# Weighing mutations in a minibinder against a putative phage tail assembly chaperone

The target is a putative phage tail assembly chaperone from Alteromonadales.

Target sequence: MKKQLTLTVQDTDYTFLVTTAAYNRLVNASPNNPSGAVIQFLESTVIADHKAALQTLMDEQPAAPQSMGEVLVKHFAPRVEVTLKK

Starting binder: SKEEEKKAAQILKELKNFLNYIEREIKAGKQTKVYMRITLLLAKPYFGFIGALVEKMEDEGEDVKGQIKKLEKAEKHIKELEKLFKKSYGN

Computed backbone of the complex, before any changes:
């Protein structure tokens, strides 16, 4: 699965090509390094034209990586009920 | 399979440690609200990965009673952490 998602931060658009592989890497890395996993997720999915602006944003706004990651995760993998087999 | 049992045990231990970490950090209050929100949000899909593995093991005829019990505890723990987060950080 692949979704193109665009986020607006402080009047600037950042476009991401989110894939199942990228999402799985984020999820799998999160127990060991939650903040680093989110930063890597954003940098690996942003379109090339927006990468430099994204890096500047993350350097200037420490809360941006987690905020952007939350929105992308919610829109890429909307709520799915997971139940244990009886 | 024995490899699946070993993998499941390792991942269940990692999930338990992850939830305990989240609990400690919420109680300490030293992390930002945004950091804690995304960190807690990621616990559910991680739980889902383990659930799928355990389901596969059960479909192969393995006894997964122990793994299911740990997953039930983890699911309850996640729900409690969601409540703790709201209490400690607000909505």
């Amino acid at each position: 699965m692949k979704k193109q998602l665009t986020l607006t931060v402080q009047d600037t658009d950042y476009t991401f090509l989110v894939t199942t592989a990228a999402y799985n890497r984020l999820v799998n890395a999160s127990p060991n390094n939650p903040s680093g996993a989110v930063i890597q997720f954003l940098e690996s999915t942003v379109i090339a034209d927006h990468k430099a602006a994204l890096q500047t944003l993350m350097d200037e706004q420490p809360a941006a990586p987690q905020s952007m990651g939350e929105v992308l995760v919610k829109h890429f993998a909307p709520r799915v009920e997971v139940t244990l087999k009886k | 399979s024995k490899e699946e049992e070993k993998k499941a045990a390792q991942i269940l231990k990692e999930l338990k440690n992850f939830l305990n970490y989240i609990e400690r950090e919420i109680k300490a209050g030293k992390q930002t609200k945004v950091y804690m929100r995304i960190t807690l949000l990621l616990a559910k899909p991680y739980f889902g990965f383990i659930g799928a593995l355990v389901e596969k093991m059960e479909d192969e005829g393995e006894d997964v009673k122990g793994q299911i019990k740990k997953l039930e505890k983890a699911e309850k723990h996640i729900k409690e952490l969601e409540k703790l987060f709201k209490k400690s950080y607000g909505n």

Every structure and effect described here is a computed prediction, untested by experiment.

## R37V

Binder Arg37 lies against target Glu70 and forms a salt bridge with it. What happens with valine in its place?

The design is a far poorer predicted binder, with no reliable placement on the target. Valine is short and uncharged, so losing the salt bridge is a likely cause. The starting design remains the running best.

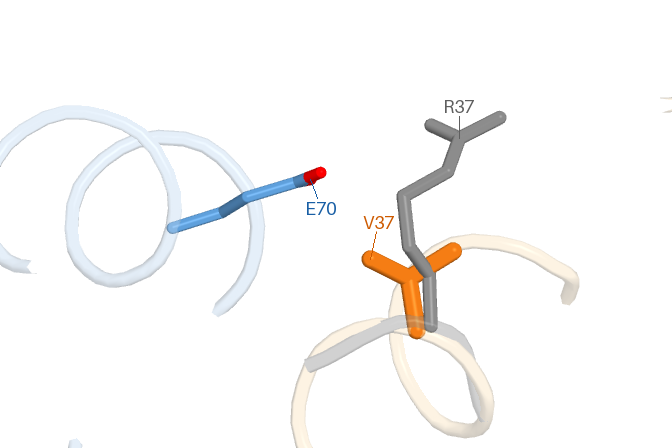
R37V overlaid on the earlier pose near target Glu70, with the old side chain gray, the new one orange and target residues blue. These views use one predicted model apiece and draw its polar contacts as dashes; only those that persist from model to model count as bonds in the text.

## F18V

The ring of binder Phe18 rests on target Ser30 and Pro31. How does the smaller valine compare?

It is predicted to impair binding severely, and the binder's position becomes uncertain. Although still hydrophobic, valine probably cannot reach the surface that the ring covers.

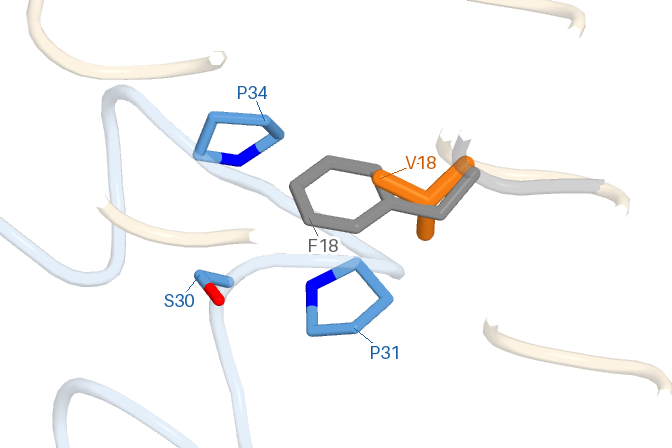
F18V overlaid on the earlier pose, with target Ser30, Pro31 and Pro34.

## Y46W

Binder Tyr46 sits against target Val27 and Pro31. What does a larger aromatic side chain do here?

Tryptophan is predicted to be strongly deleterious. No dependable bound arrangement emerges, perhaps because the fused rings do not fit the space that tyrosine occupies.

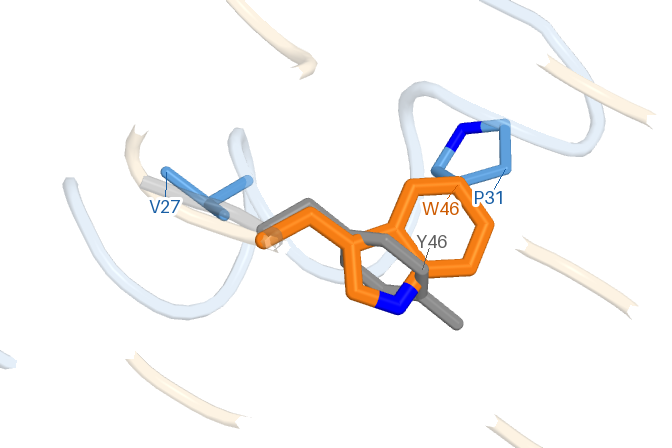
Y46W overlaid on the earlier pose, with target Val27 and Pro31.

## L41R, Y46W and F49L

Binder Leu41 contacts target Glu70, Val73 and Lys74, while Tyr46 meets target Val27 and Pro31, and Phe49 grazes target Asn28. What follows when they become arginine, tryptophan and leucine?

The result is a much poorer predicted binder that cannot be placed with confidence. Y46W does similar harm alone, so the other mutations cannot be judged.

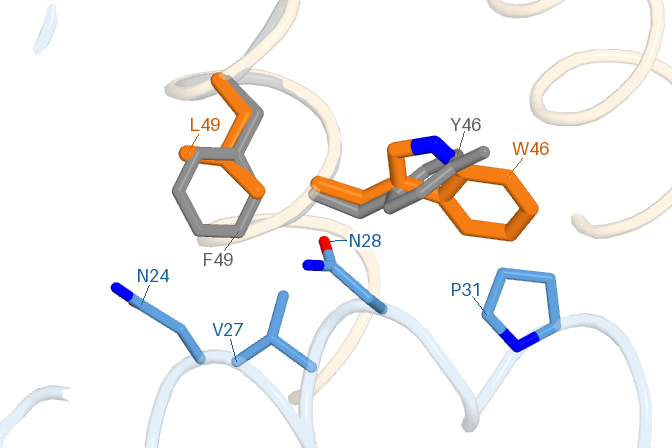
Y46W and F49L overlaid on the earlier pose, with target Asn24, Val27, Asn28 and Pro31.

## F18V, P45Y and E55W

Binder Phe18 covers target Ser30 and Pro31, Pro45 leans on target Val27, and Glu55 brushes target Lys85. How does shrinking the first and enlarging the others play out?

Together the mutations are predicted to impair binding greatly, leaving no trustworthy pose. F18V could account for this by itself.

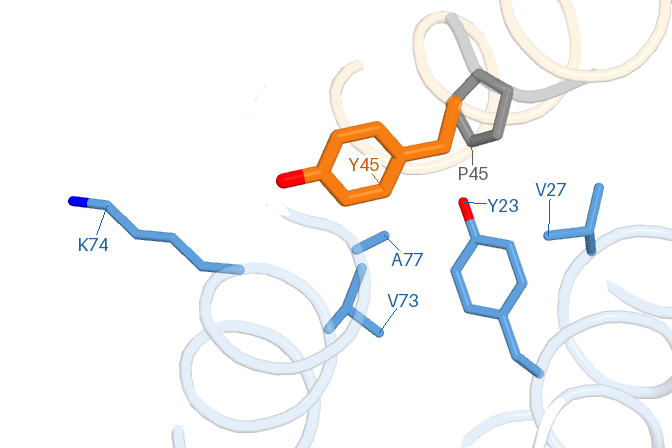
P45Y with target Tyr23, Val27, Val73, Lys74 and Ala77.

## Y35A

Binder Tyr35 lies across target Pro34, Ser35 and Gln66. What comes of trimming it to alanine?

This design is a poorer predicted binder, and its placement is unsure. A methyl group probably cannot span the patch as the ring does.

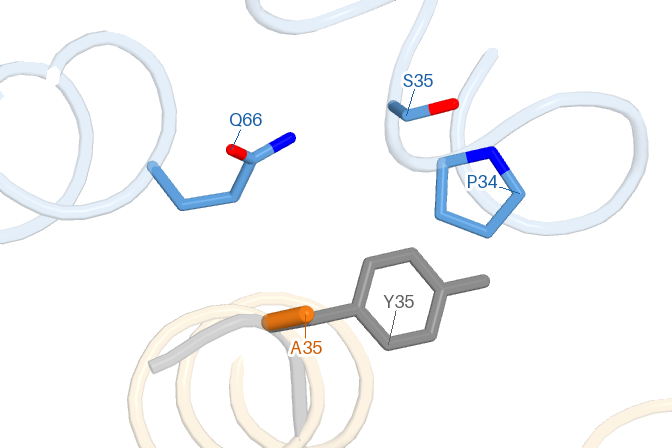
Y35A overlaid on the earlier pose, with target Pro34, Ser35 and Gln66.

## E58V, I68V and E75D

These binder residues make only glancing contacts: Glu58 with target Lys86, Ile68 with target Leu84, and Glu75 with target Val82 and Leu84. Does changing them matter?

The combination is predicted to be deleterious, and no convincing complex results. Such light contacts do not explain the loss. The starting design is still the running best.

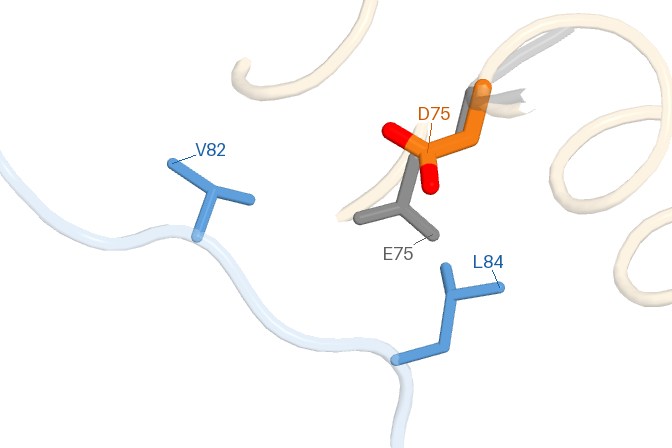
E75D overlaid on the earlier pose, with target Val82 and Leu84.

## F49N

Binder Phe49 only grazes target Asn28. How does a smaller, polar asparagine fare?

It gives a far better predicted binder, which becomes the running best. Asn49 itself just brushes target Val27 and Asn28, but binder Ile38 gains contact with target Gly69, and binder Pro45 with target Tyr23. With these neighbours, removing a poorly engaged ring may let the binder's second helix settle more closely.

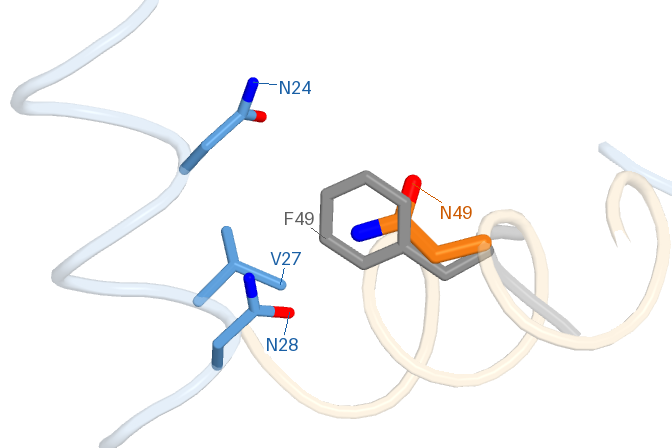
F49N with target Asn24, Val27 and Asn28.

## R37Y, L42V and N49M

Binder Arg37 pairs with target Glu70, close to the like charge of target Lys74. Binder Leu42 nestles against target Leu26, Ser30 and Val73, and Asn49 skims target Val27 and Asn28. What do tyrosine, valine and methionine bring?

They are predicted to be highly deleterious, and the pose becomes unreliable. The lost salt bridge is a plausible cause, given R37V, though the other mutations may contribute.

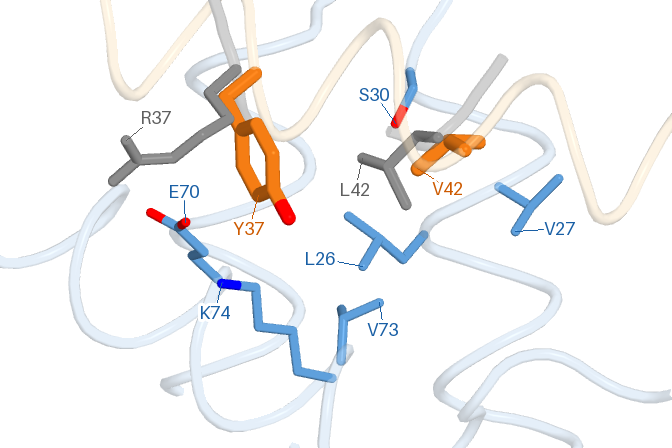
L42V and R37Y with target Leu26, Ser30, Glu70, Val73 and Lys74.

## Y35S

In the running best, Tyr35 still contacts target Pro34, Ser35 and Gln66. What about serine, which has a hydroxyl but no ring?

The mutation is predicted to impair binding. Ser35 keeps only a faint contact with target Gln66, and binder Thr39 leaves target Pro34. Binder Tyr21 picks up that proline and Asn49 forms a hydrogen bond to target Asn28, but these gains apparently cannot replace the ring.

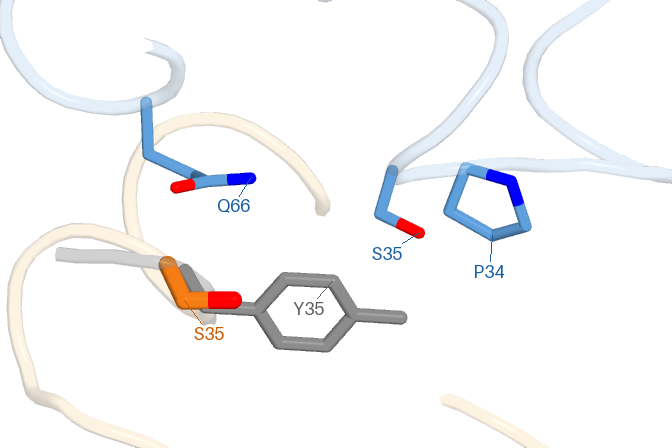
Y35S with target Pro34, Ser35 and Gln66.

## F18W

Binder Phe18 rests on target Ser30 and Pro31. What if it grows to tryptophan?

The design is a poorer predicted binder. Trp18 touches the same residues, so the contacts do not explain the result. Taken with F18V, it suggests a preference for phenylalanine's size and shape.

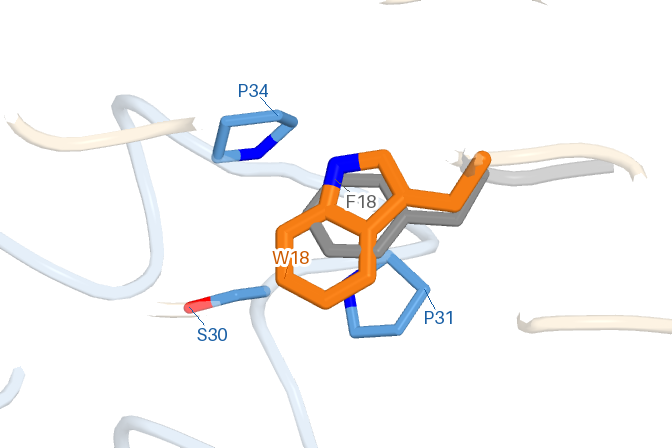
F18W with target Ser30, Pro31 and Pro34.

## I38Y

Binder Ile38 fits against target Val38, Gln66, Gly69 and Glu70. How does this site respond to tyrosine?

The mutation is predicted to be about neutral and is not carried forward. Tyr38 keeps the same partners, binder Leu41 gains contact with target Glu70, and Asn49 forms a hydrogen bond to target Asn28. However, binder Phe18 loses target Ser30, and Tyr35 loses target Pro34 and Ser35. The gains and losses may cancel.

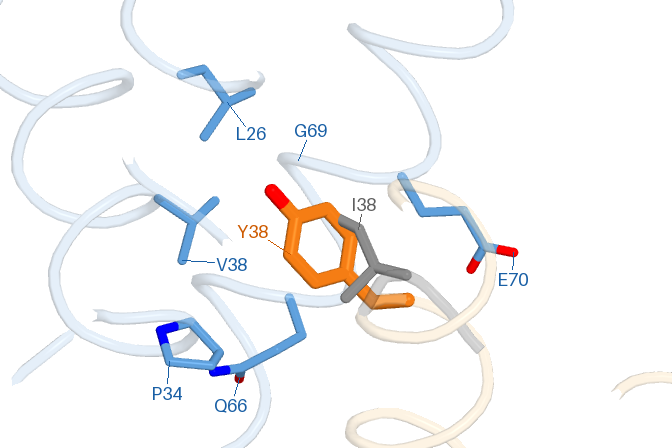
I38Y with target Val38, Gln66, Gly69 and Glu70.

## Y35L, G48F and I68L

Binder Tyr35 covers target Pro34, Ser35 and Gln66, while Gly48 and Ile68 lightly touch target Val82 and Leu84, respectively. What is the effect of these hydrophobic replacements?

A much poorer predicted binder results. Leu35 misses target Pro34, and Leu68 has no lasting target contact. Phe48 reaches target Val82, but binder Phe47 loses it. Removing the Tyr35 ring probably contributes, although no mutation is isolated here.

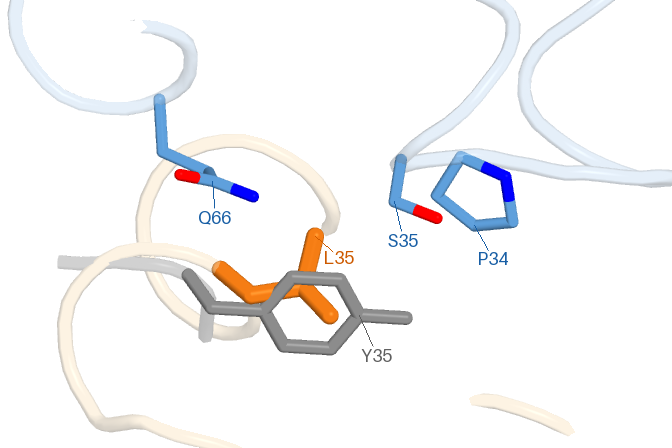
Y35L with target Pro34, Ser35 and Gln66.

## G51V

Binder Gly51, in the second helix, makes no consistent contact with the target. What does adding a valine side chain do?

It is predicted to improve binding and joins F49N in the running best. Val51 lightly touches target Leu84, in a loop. It may extend the hydrophobic contact there, or steady the helix by replacing a flexible glycine.

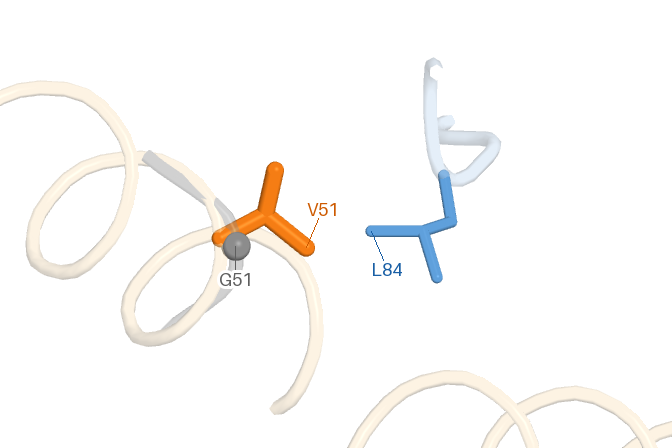
G51V with target Leu84.

## I11M, P45D and N49F

Binder Ile11 has no regular target contact, Pro45 lies against target Tyr23 and Val27, and Asn49 now forms a hydrogen bond to target Asn28. How do methionine, aspartate and phenylalanine compare?

The set is predicted to be beneficial, and all three enter the running best. Asp45 keeps contact with target Val27, forms a hydrogen bond to target Tyr23 and makes a salt bridge with target Arg79. Phe49 spreads over target Tyr23, Asn24, Val27 and Asn28, and Met11 brushes that same Asn28. Binder Phe18 also reaches target Pro34, while Leu41 trades target Lys74 for Arg79.

Phenylalanine thus returns to a position where its removal was favored. Proline distorts helices, so replacing Pro45 may let the ring lie differently, but no single mutation can be given the credit.

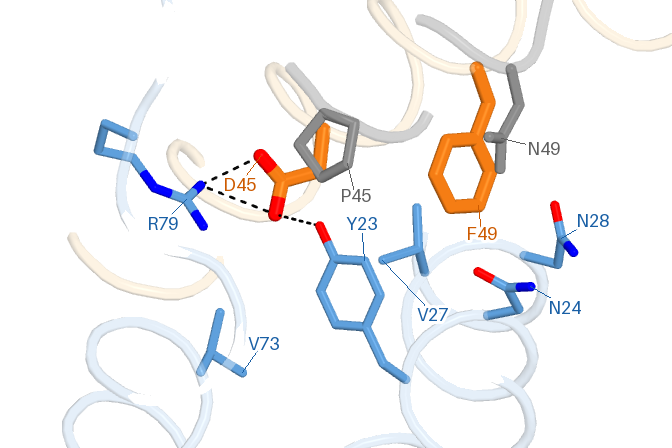
P45D and N49F with target Tyr23, Asn24, Val27, Asn28 and Arg79.

## Y35A, T39V and F49I

Binder Tyr35 contacts target Pro34, Ser35 and Gln66, and Thr39 shares that proline. Binder Phe49 covers target Tyr23, Asn24, Val27 and Asn28. What happens with alanine, valine and isoleucine?

These mutations are predicted to impair binding sharply and are not kept. Ala35 and Val39 only skim target Gln66 and Pro34, respectively, and Ile49 retains just target Val27. Binder Tyr21 gains target Pro34, while Ile38 loses target Gln66. Removing both rings probably leaves too little surface in contact.

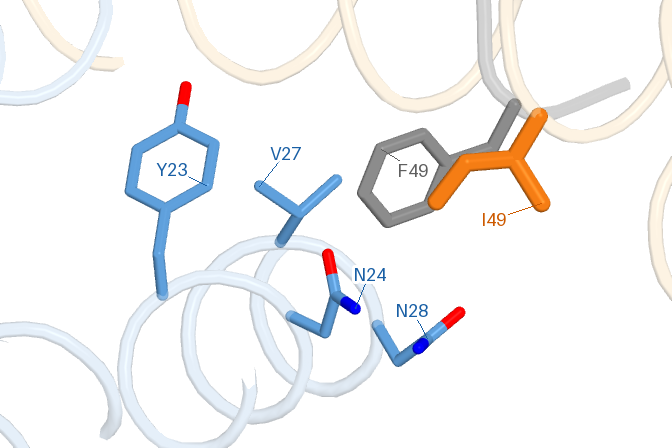
F49I with target Tyr23, Asn24, Val27 and Asn28.

## The resulting design: I11M, P45D and G51V

The best design overall carries I11M, P45D and G51V, with position 49 back at phenylalanine. It is a far better predicted binder than the start, and its interface is modelled with confidence.

Final binder: SKEEEKKAAQMLKELKNFLNYIEREIKAGKQTKVYMRITLLLAKDYFGFIVALVEKMEDEGEDVKGQIKKLEKAEKHIKELEKLFKKSYGN

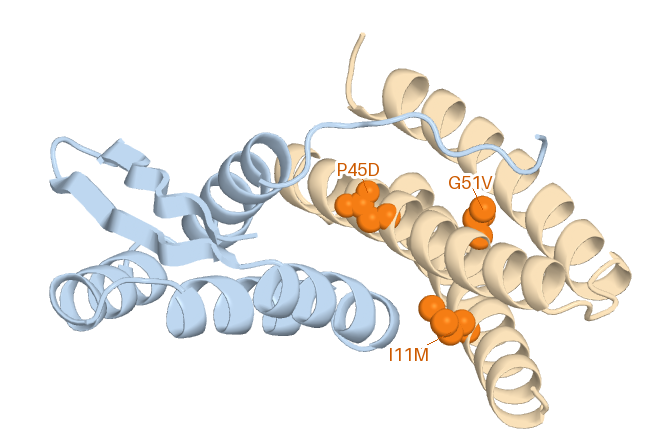
The whole final complex, with the target pale blue, the binder pale orange and side chains that differ from the start as orange spheres.

## What this target wants from a binder

The predictions favor an interface carried mainly by the binder's second helix. Its aliphatic residues Val34, Ile38, Leu41 and Leu42 lie against the target's helices, around Leu26, Ser30 and the stretch from Gln66 to Val73. Tyrosine is tolerated at binder position 38, without gain. Complementary charges accompany this packing: binder Arg37 pairs with target Glu70, and binder Asp45 with target Arg79 while also bonding to target Tyr23.

Aromatic rings are favored over the target's prolines, with binder Phe18 and Tyr46 on Pro31, and binder Tyr35, beside Thr39, on Pro34. Position 49 appears to depend on context: asparagine is preferred alongside Pro45, whereas phenylalanine packs broadly in the design with Asp45 and Met11. At the target's loop, the predictions favor a small hydrophobic residue at binder position 51. In the final complex, Val51 rests on target Val82 and Leu84, and binder Leu71 and Glu72 also meet that leucine.

The predictions argue against removing the charge of Arg37, replacing the rings at binder positions 18 and 35 with smaller side chains, or enlarging positions 18 and 46 to tryptophan.